Substitutions in a minibinder against methyltransferase YcgJ

The target was methyltransferase YcgJ.

Target sequence: MNAETPDFIRATRTAYDTIAEPYAEQFSDWAGIPTLDRAQITGFAELVKEQGKGPVADIGSGPGHVTAALHELGVPVFGVDVSPKMVELARRAHPDLRFHVGSMTSLDLPSETLGGITALYSIIHVPDDHLPTAFAEFHRVLAPGAHALIGFQYEPGGTHMHLDERFGHKISLDYWLRAPEAVTEPLAKAGLEVVLRVLREPLDEEKLSRAYLVARKPA

Starting minibinder sequence: MTNKEEALKLLKKMIKEVKEEGEGLEEEKAKEVIAEKAEEVVKKVEGRKADPIMWFLYTSLDYLAEHDGTYKMPVYFIEQLKKELEKMED

Structure prediction before any mutation:
């Protein structure tokens, strides 16, 4: 990373570096992901394989369990995360897969080479003034006709949450819990058409609703 | 020689070797040649990752060094990588 890394990236990196190990202990199991959420990821994997337009970048890959699940489903896939500690843990857990430190606002990948993007619970840390930059990068790296799967917690009216502590560690991390429209509009402005929107209620002990968007780069 | 010129030289050499060694091979065997040659370049530049152009080359090719063979269009990926490197500035 260069000396001009935006503050939100450094804050996200520092927070996730701090909590990476307890986070991975709790959130590293594919079977622990709710069935309806796994269905969205599985359906996306089938779409990408059917199109055959290139590999998937799993952006915000964390401990690597979703990256690994996509691989097991037959998708050529690699992970990207802003946290060097998360990348280290993912590499250790999945030594046959590739993970790299990187930001969705500046992807170190050639234009029009990806057959898909997954960004699952990762855009919630990107502030509004940088979200268009992230989606412009998604558009740039996607092959024409390819798709992105974007998953996030949402609030119908939108809200912001700042977290000072997690897993017993002091952190400083922002969450933008957007209305789904507040995500679909900047996607459209970046040239990414939402072709599927799934909104689901909280399950079990969850506090927040979940959204999954499939966005397409036109051919 | 600049880092851009060196990165392009490495990539062009890789492309030439892939074409020569992959000529006449079945598709899956040609993919294995591509992965092998990508790995050779990755190893040559992995100590150079502080440079943004070398980092870009490294990250882009490290995927192709993976051995699973499921990517259907590795030649297209390499051509897009070359095109992008040609546009980058030192």
């Amino acid at each position: 990373m260069n000396a001009e890394t935006p503050d939100f990236i450094r804050a996200t990196r520092t927070a996730y570096d701090t909590i990476a190990e307890p986070y991975a202990e709790q959130f590293s199991d594919w079977a622990g992901i709710p069935t309806l959420d796994r269905a969205q990821i599985t359906g996306f994997a089938e779409l990408v394989k059917e199109q055959g337009k290139g590999p998937v970048a799993d952006i915000g890959s964390g401990p690597g369990h979703v990256t690994a699940a996509l691989h097991e489903l037959g998708v050529p896939v690699f992970g990207v995360d802003v946290s060097p500690k998360m990348v280290e843990l993912a590499r250790r857990a999945h030594p046959d897969l590739r993970f790299h430190v990187g930001s969705m606002t500046s992807l170190d990948l050639p234009s029009e080479t990806l057959g898909g993007i997954t960004a699952l619970y990762s855009i919630i840390h990107v502030p509004d003034d940088h979200l268009p930059t992230a989606f412009a990068e998604f558009h740039r790296v996607l092959a024409p006709g390819a798709h992105a799967l974007i998953g996030f917690q949402y609030e119908p009216g939108g809200t912001h949450m700042h977290l000072d502590e997690r897993f017993g560690h002091k952190i400083s991390l922002d969450y933008w819990l957007r209305a789904p429209e507040a995500v679909t509009e900047p996607l459209a402005k970046a040239g990414l058409e939402v072709v599927l929107r799934v909104l689901r209620e909280p399950l079990d002990e969850e506090k927040l609703s979940r959204a999954y968007l499939v966005a397409r780069k036109p051919a | 020689m600049t880092n851009k010129e060196e990165a392009l030289k490495l990539l062009k050499k890789m492309i030439k070797e892939v074409k020569e060694e992959g000529e006449g091979l079945e598709e899956e065997k040609a993919k294995e040649v591509i992965a092998e040659k990508a790995e050779e370049v990755v190893k040559k530049v992995e100590g150079r990752k502080a440079d943004p152009i070398m980092w870009f080359l490294y990250t882009s090719l490290d995927y192709l060094a993976e051995h699973d063979g499921t990517y259907k269009m590795p030649v297209y990926f390499i051509e897009q990588l070359k095109k992008e490197l040609e546009k980058m500035e030192d």

All structures and effects on binding described here came from computation, and none was measured by experiment.

The first mutant carried D62R, in helix 3 of the binder. The aspartate had lain against target R98 and H100, forming a salt bridge with the arginine and a hydrogen bond with the histidine. In predicted binding, the mutant was severely impaired, and the starting design remained the incumbent, the best design so far. The mutant could not be placed reliably on the target. A long, positive side chain facing R98 probably turned attraction into repulsion.

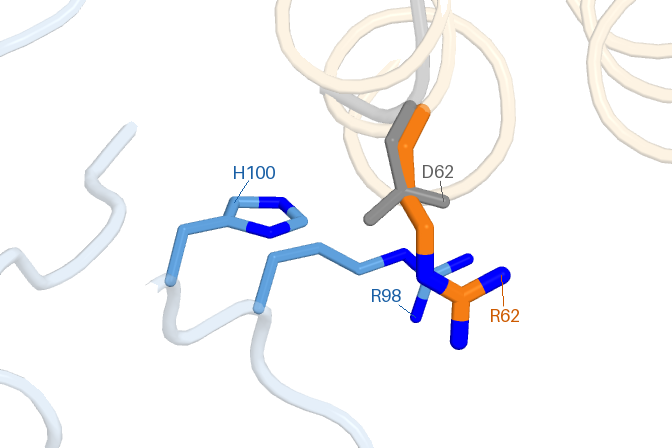
D62R laid onto the earlier design's pose, with the old side chain in gray, the new one in orange and target R98 and H100 in blue. In every panel, a dashed line is a polar contact in that particular model; the text follows the consensus of the predictions, so the two can differ.

Y63V replaced a helix 3 tyrosine that rested on target P55, P76 and F78. Predicted affinity stood far above that of the incumbent, and the substitution was kept. Valine still touched P55 and F78, while binder E39 gained a salt bridge to target R98 and binder Y58 lost contact with target H100. A compact hydrophobic side chain may have let the helix settle better than the bulky ring had.

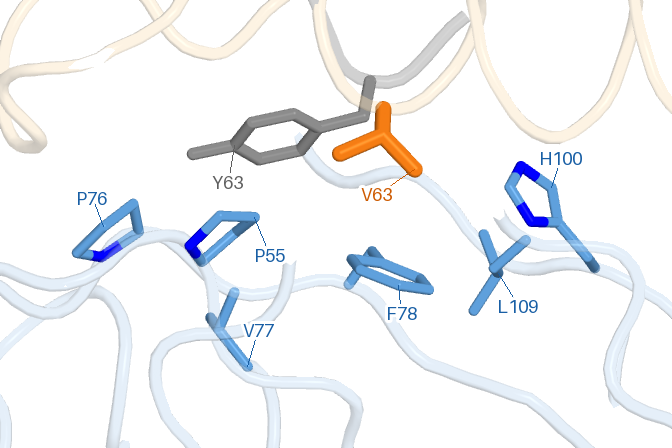
Y63V with target P55, P76, F78 and L109.

E66W changed a helix 3 glutamate that only grazed target R98. The mutant was expected to bind about as tightly as the incumbent and was set aside. Tryptophan reached target H71, L97 and R98, and binder M73 met target K53, but the added contacts brought no evident benefit.

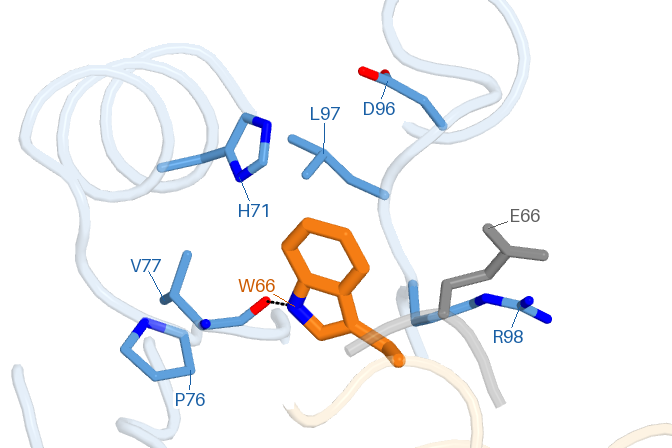
E66W with target H71, L97 and R98.

W55R exchanged a helix 3 tryptophan that lay against target D108 and donated a hydrogen bond to it. Modelled binding improved, and this mutant became the incumbent. Arginine preserved the contact and formed a salt bridge, probably a better match for the carboxylate than a neutral indole. The backbone of D108 also changed its hydrogen-bond partner from binder T59 to binder S60.

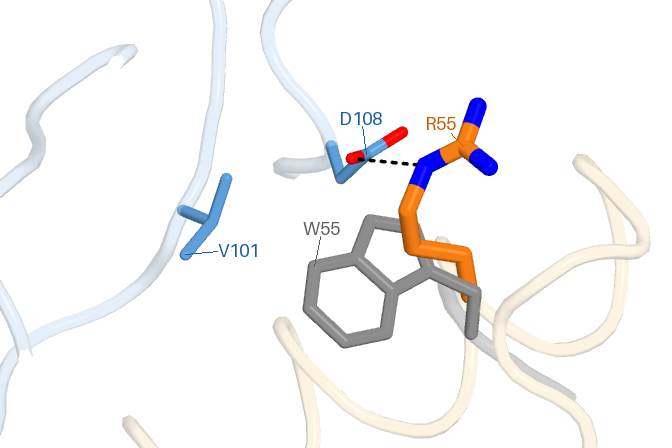
W55R with target V101 and D108.

F56K put lysine in place of a helix 3 phenylalanine that touched target D108, L109 and P110. Computed affinity was roughly level with that of the incumbent, so phenylalanine stayed. Lysine rested on D108 alone and came near the positive charge of target R140. Attraction to the acid may have offset the repulsion and the lost packing.

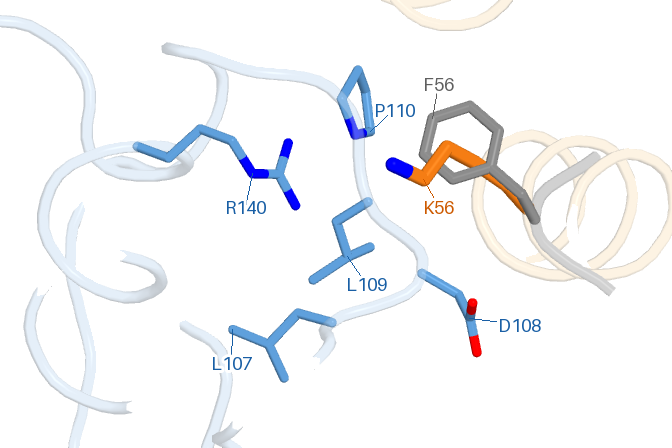
F56K with target D108, L109, P110 and R140.

T59L+E84S altered two binder helices. In helix 3, T59 had touched target H100 and D108. In helix 4, E84 had rested on target P110, with a hydrogen bond to S111 and a salt bridge to R140. The pair was predicted to leave the binder holding much less tightly and was dropped. Leucine kept the threonine's partners, and serine touched P110 and bonded to the S111 backbone. Binder Y76 gained a bond to the backbone of target E112, but the R140 salt bridge disappeared, as did the bond from binder S60 to D108. Either loss could have mattered, and neither substitution could be blamed alone.

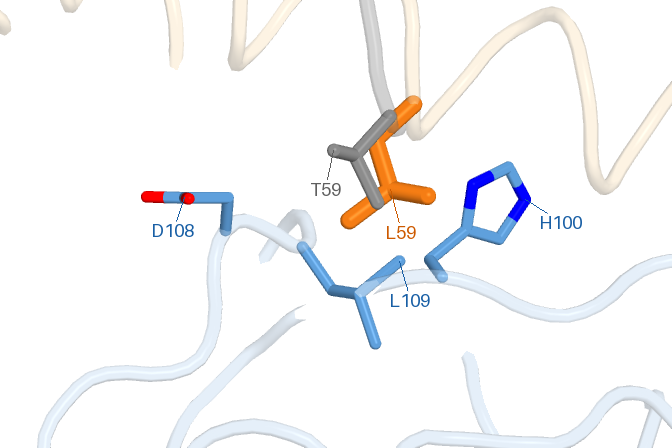
T59L with target H100, D108 and L109.

T70H+E84L changed the same glutamate together with a helix 3 threonine that sat against target P76. Binding was greatly impaired in the model, and the incumbent stood. Both new side chains merely brushed the target, and binder Q80 lost its contacts with target S111 and T113. Leucine could not supply the glutamate's polar bonds, a plausible cost, although the histidine may have contributed too.

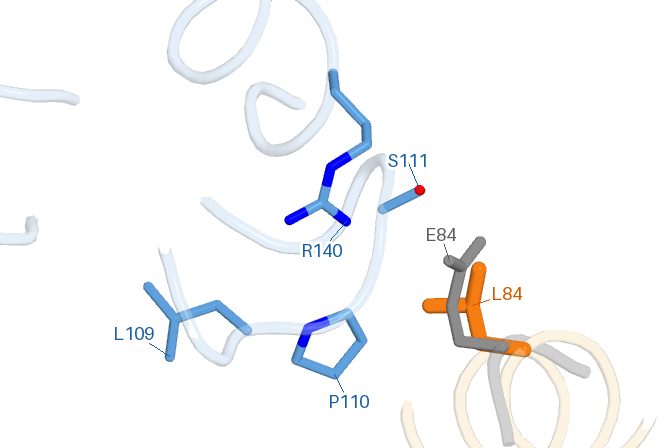
E84L with target L109, P110, S111 and R140.

V63A trimmed the helix 3 valine, which in the incumbent rested on target F78. Predicted affinity fell far below that of the incumbent, and valine was retained. Alanine still touched F78, so the contacts alone did not explain the drop. Taken with the tyrosine result, it suggested a space that valine filled, alanine left partly empty and tyrosine crowded.

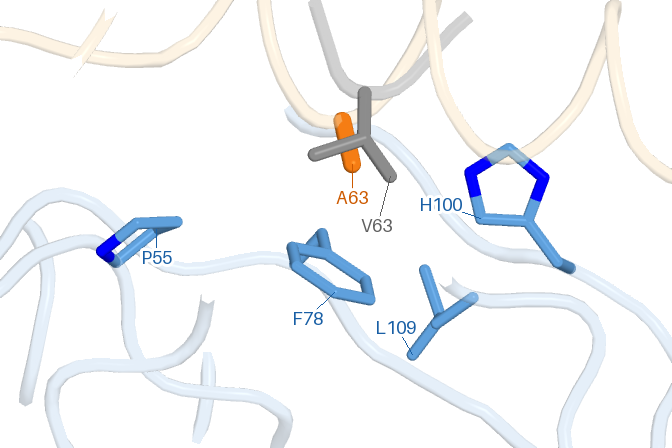
V63A with target P55, F78, H100 and L109.

Y71T shortened a binder loop residue that lay over target G54 and P55. The mutant was expected to hold the target about as tightly and was not adopted. Threonine made no lasting contact, which implied that the ring's packing had contributed little.

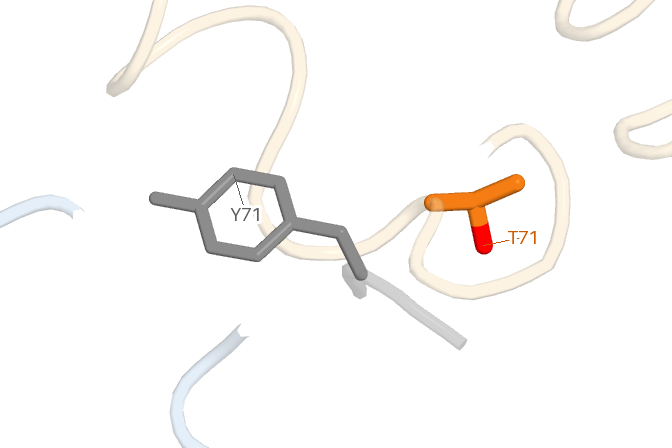
Y71T with the old binder laid onto the new pose and no target residue near enough to draw.

E66A removed the helix 3 carboxylate that skimmed target R98. In predicted binding the mutant was improved, and it became the incumbent. Alanine settled against R98. Since tryptophan had also removed the charge without benefit, the gain perhaps came from alanine's small size or its strong preference for helices.

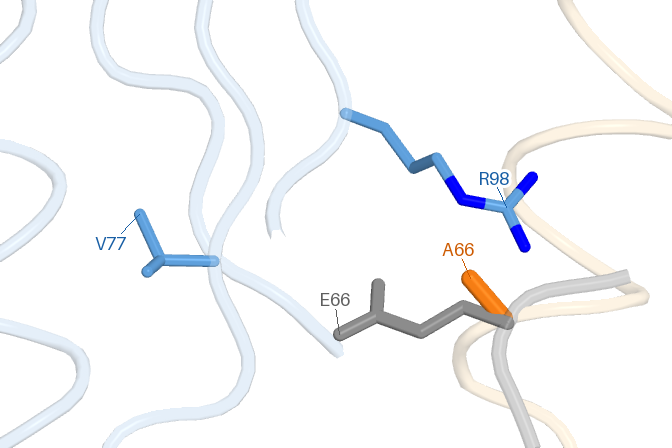
E66A with target V77 and R98.

F56K was then made in this new background, where the phenylalanine touched target D108 and L109. Modelled affinity stood about level with that of the incumbent, which was retained. Lysine again lay against D108 and near target R140, while binder Y76 lost its packing against target E112. The aromatic ring thus appeared dispensable in both backgrounds.

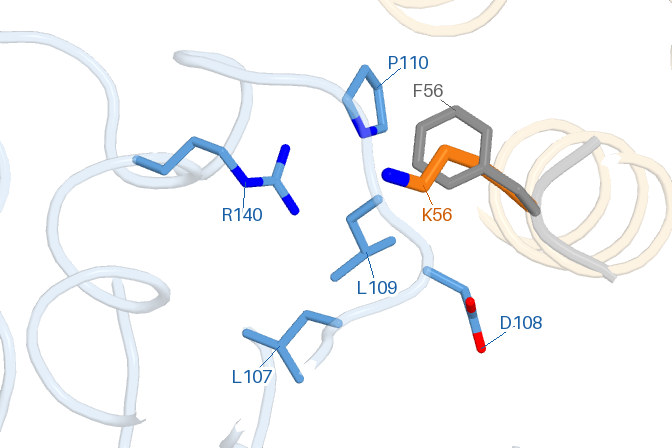
F56K with target L107, D108, L109, P110 and R140.

S60R enlarged a helix 3 serine that hydrogen-bonded to the backbone of target D108 and touched P110. It was predicted to weaken binding greatly and was discarded. No dependable model of the complex emerged, so new contacts could not be assigned. Arginine was probably hard to accommodate where the helix ran so close to the target loop.

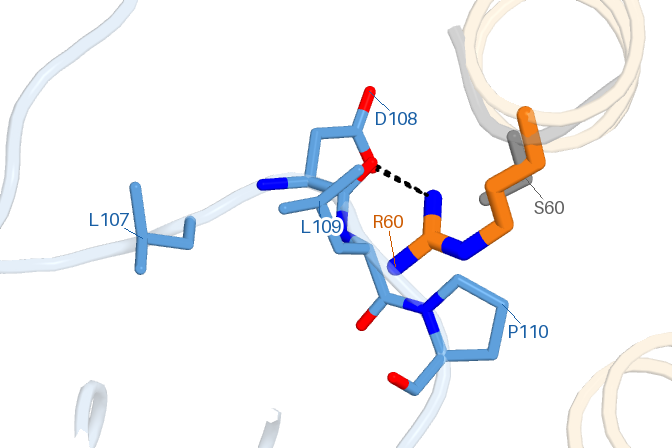
S60R with target L107, D108, L109 and P110.

S60Y placed an aromatic ring at the same site beside target D108 and P110. Computed binding was impaired, though less than with arginine, and serine stayed. Tyrosine touched target P110 and T113 and bonded to the backbone of T113 instead of D108. Binder F56 gained contact with P110, binder H67 lost target P55, and binder Y76 traded its contacts with target E112 for a backbone bond. These shifts suggested that the ring fitted only by disturbing its neighbors.

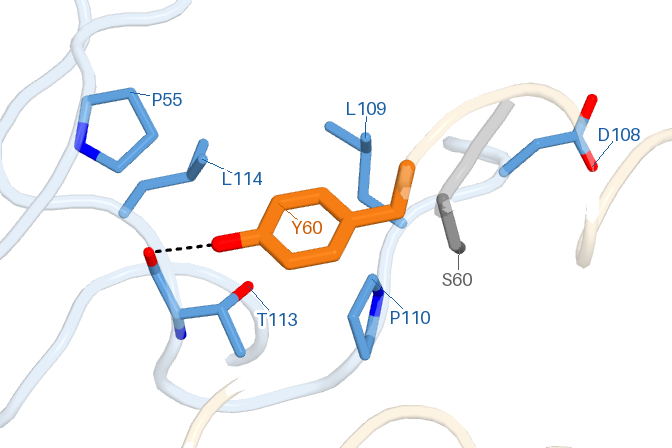
S60Y with target P55, D108, P110 and T113.

D68V+E84D replaced a helix 3 aspartate that had no persistent target contact and shortened the helix 4 glutamate that engaged target P110, S111 and R140. Predicted affinity rose above that of the incumbent, and both substitutions were carried forward. D84 no longer rested on P110, but it kept the R140 salt bridge and bonded to both the side chain and the backbone of S111. Binder T70 gained contact with target G54, and binder Q80 packed against S111. The shorter acid may have drawn the target loop closer, although an indirect effect of V68 could not be excluded.

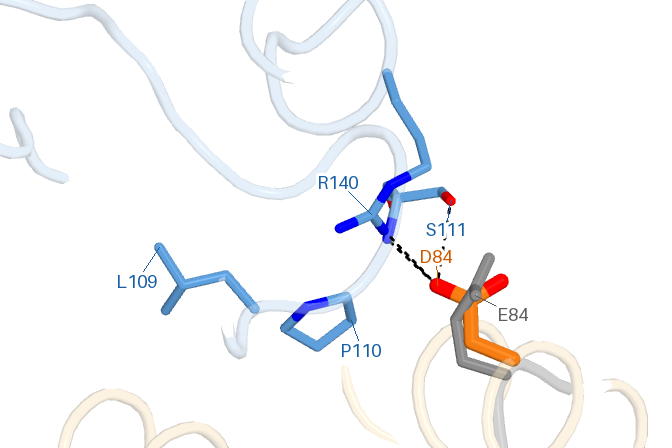
E84D with target L109, P110, S111 and R140.

Q80N shortened a helix 4 glutamine that touched target S111 and T113 and bonded to the S111 backbone. The mutant was expected to bind about as tightly, and glutamine was kept. Asparagine preserved the hydrogen bond but not the packing, and binder T70 lost target G54. Those packing contacts apparently mattered little.

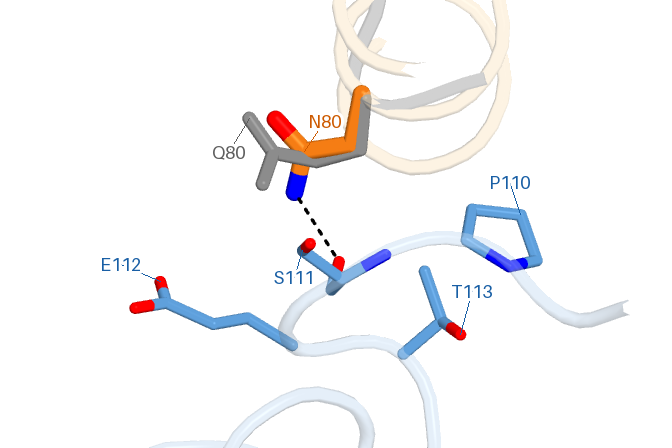
Q80N with target P110, S111, E112 and T113.

T70N changed the helix 3 threonine lying against target G54 and P76. Predicted binding was essentially unchanged, and the incumbent remained. Asparagine touched only P76, again suggesting that contact with G54 was of little consequence.

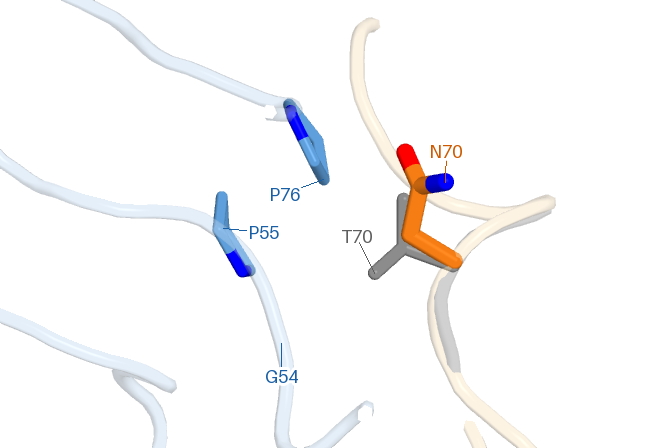
T70N with target G54, P55 and P76.

The best design overall carried W55R+Y63V+E66A+D68V+E84D. Its interface was modelled with confidence, and its predicted binding was far better than that of the starting design.

Final minibinder sequence: MTNKEEALKLLKKMIKEVKEEGEGLEEEKAKEVIAEKAEEVVKKVEGRKADPIMRFLYTSLDVLAAHVGTYKMPVYFIEQLKKDLEKMED

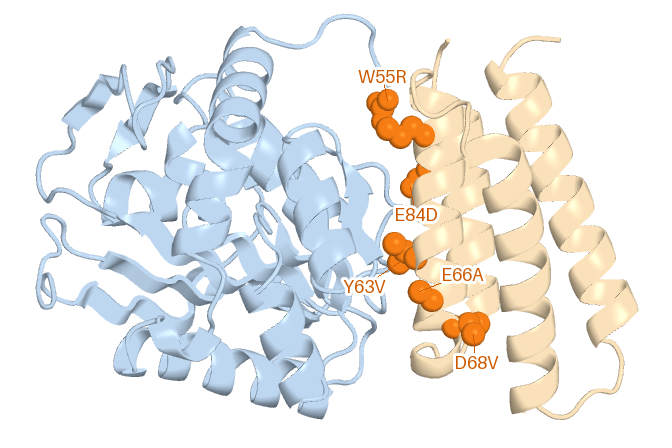
The whole final complex, with the target in pale blue, the binder in pale orange and the side chains that differ from the start as orange spheres.

Against this target, the predictions favored an interface carried by binder helices 3 and 4, with matched charges around closely fitted side chains. The preferred charges were arginine at binder position 55 for target D108, aspartate at 62 for target R98 and H100, and probably an acid at 84 for target S111 and R140, although that position was never varied alone. The preferred fits were a medium-sized hydrophobic valine at 63 against target F78, a small hydrogen-bonding serine at 60 beside the D108 backbone, and alanine at 66 against R98.

Binder positions 56, 71 and 80 tolerated the substitutions tried, and position 70 accepted asparagine. The predictions disfavored a positive charge at 62, bulky residues at 60, either tyrosine or alanine at 63, and the paired substitutions that removed the acid at 84.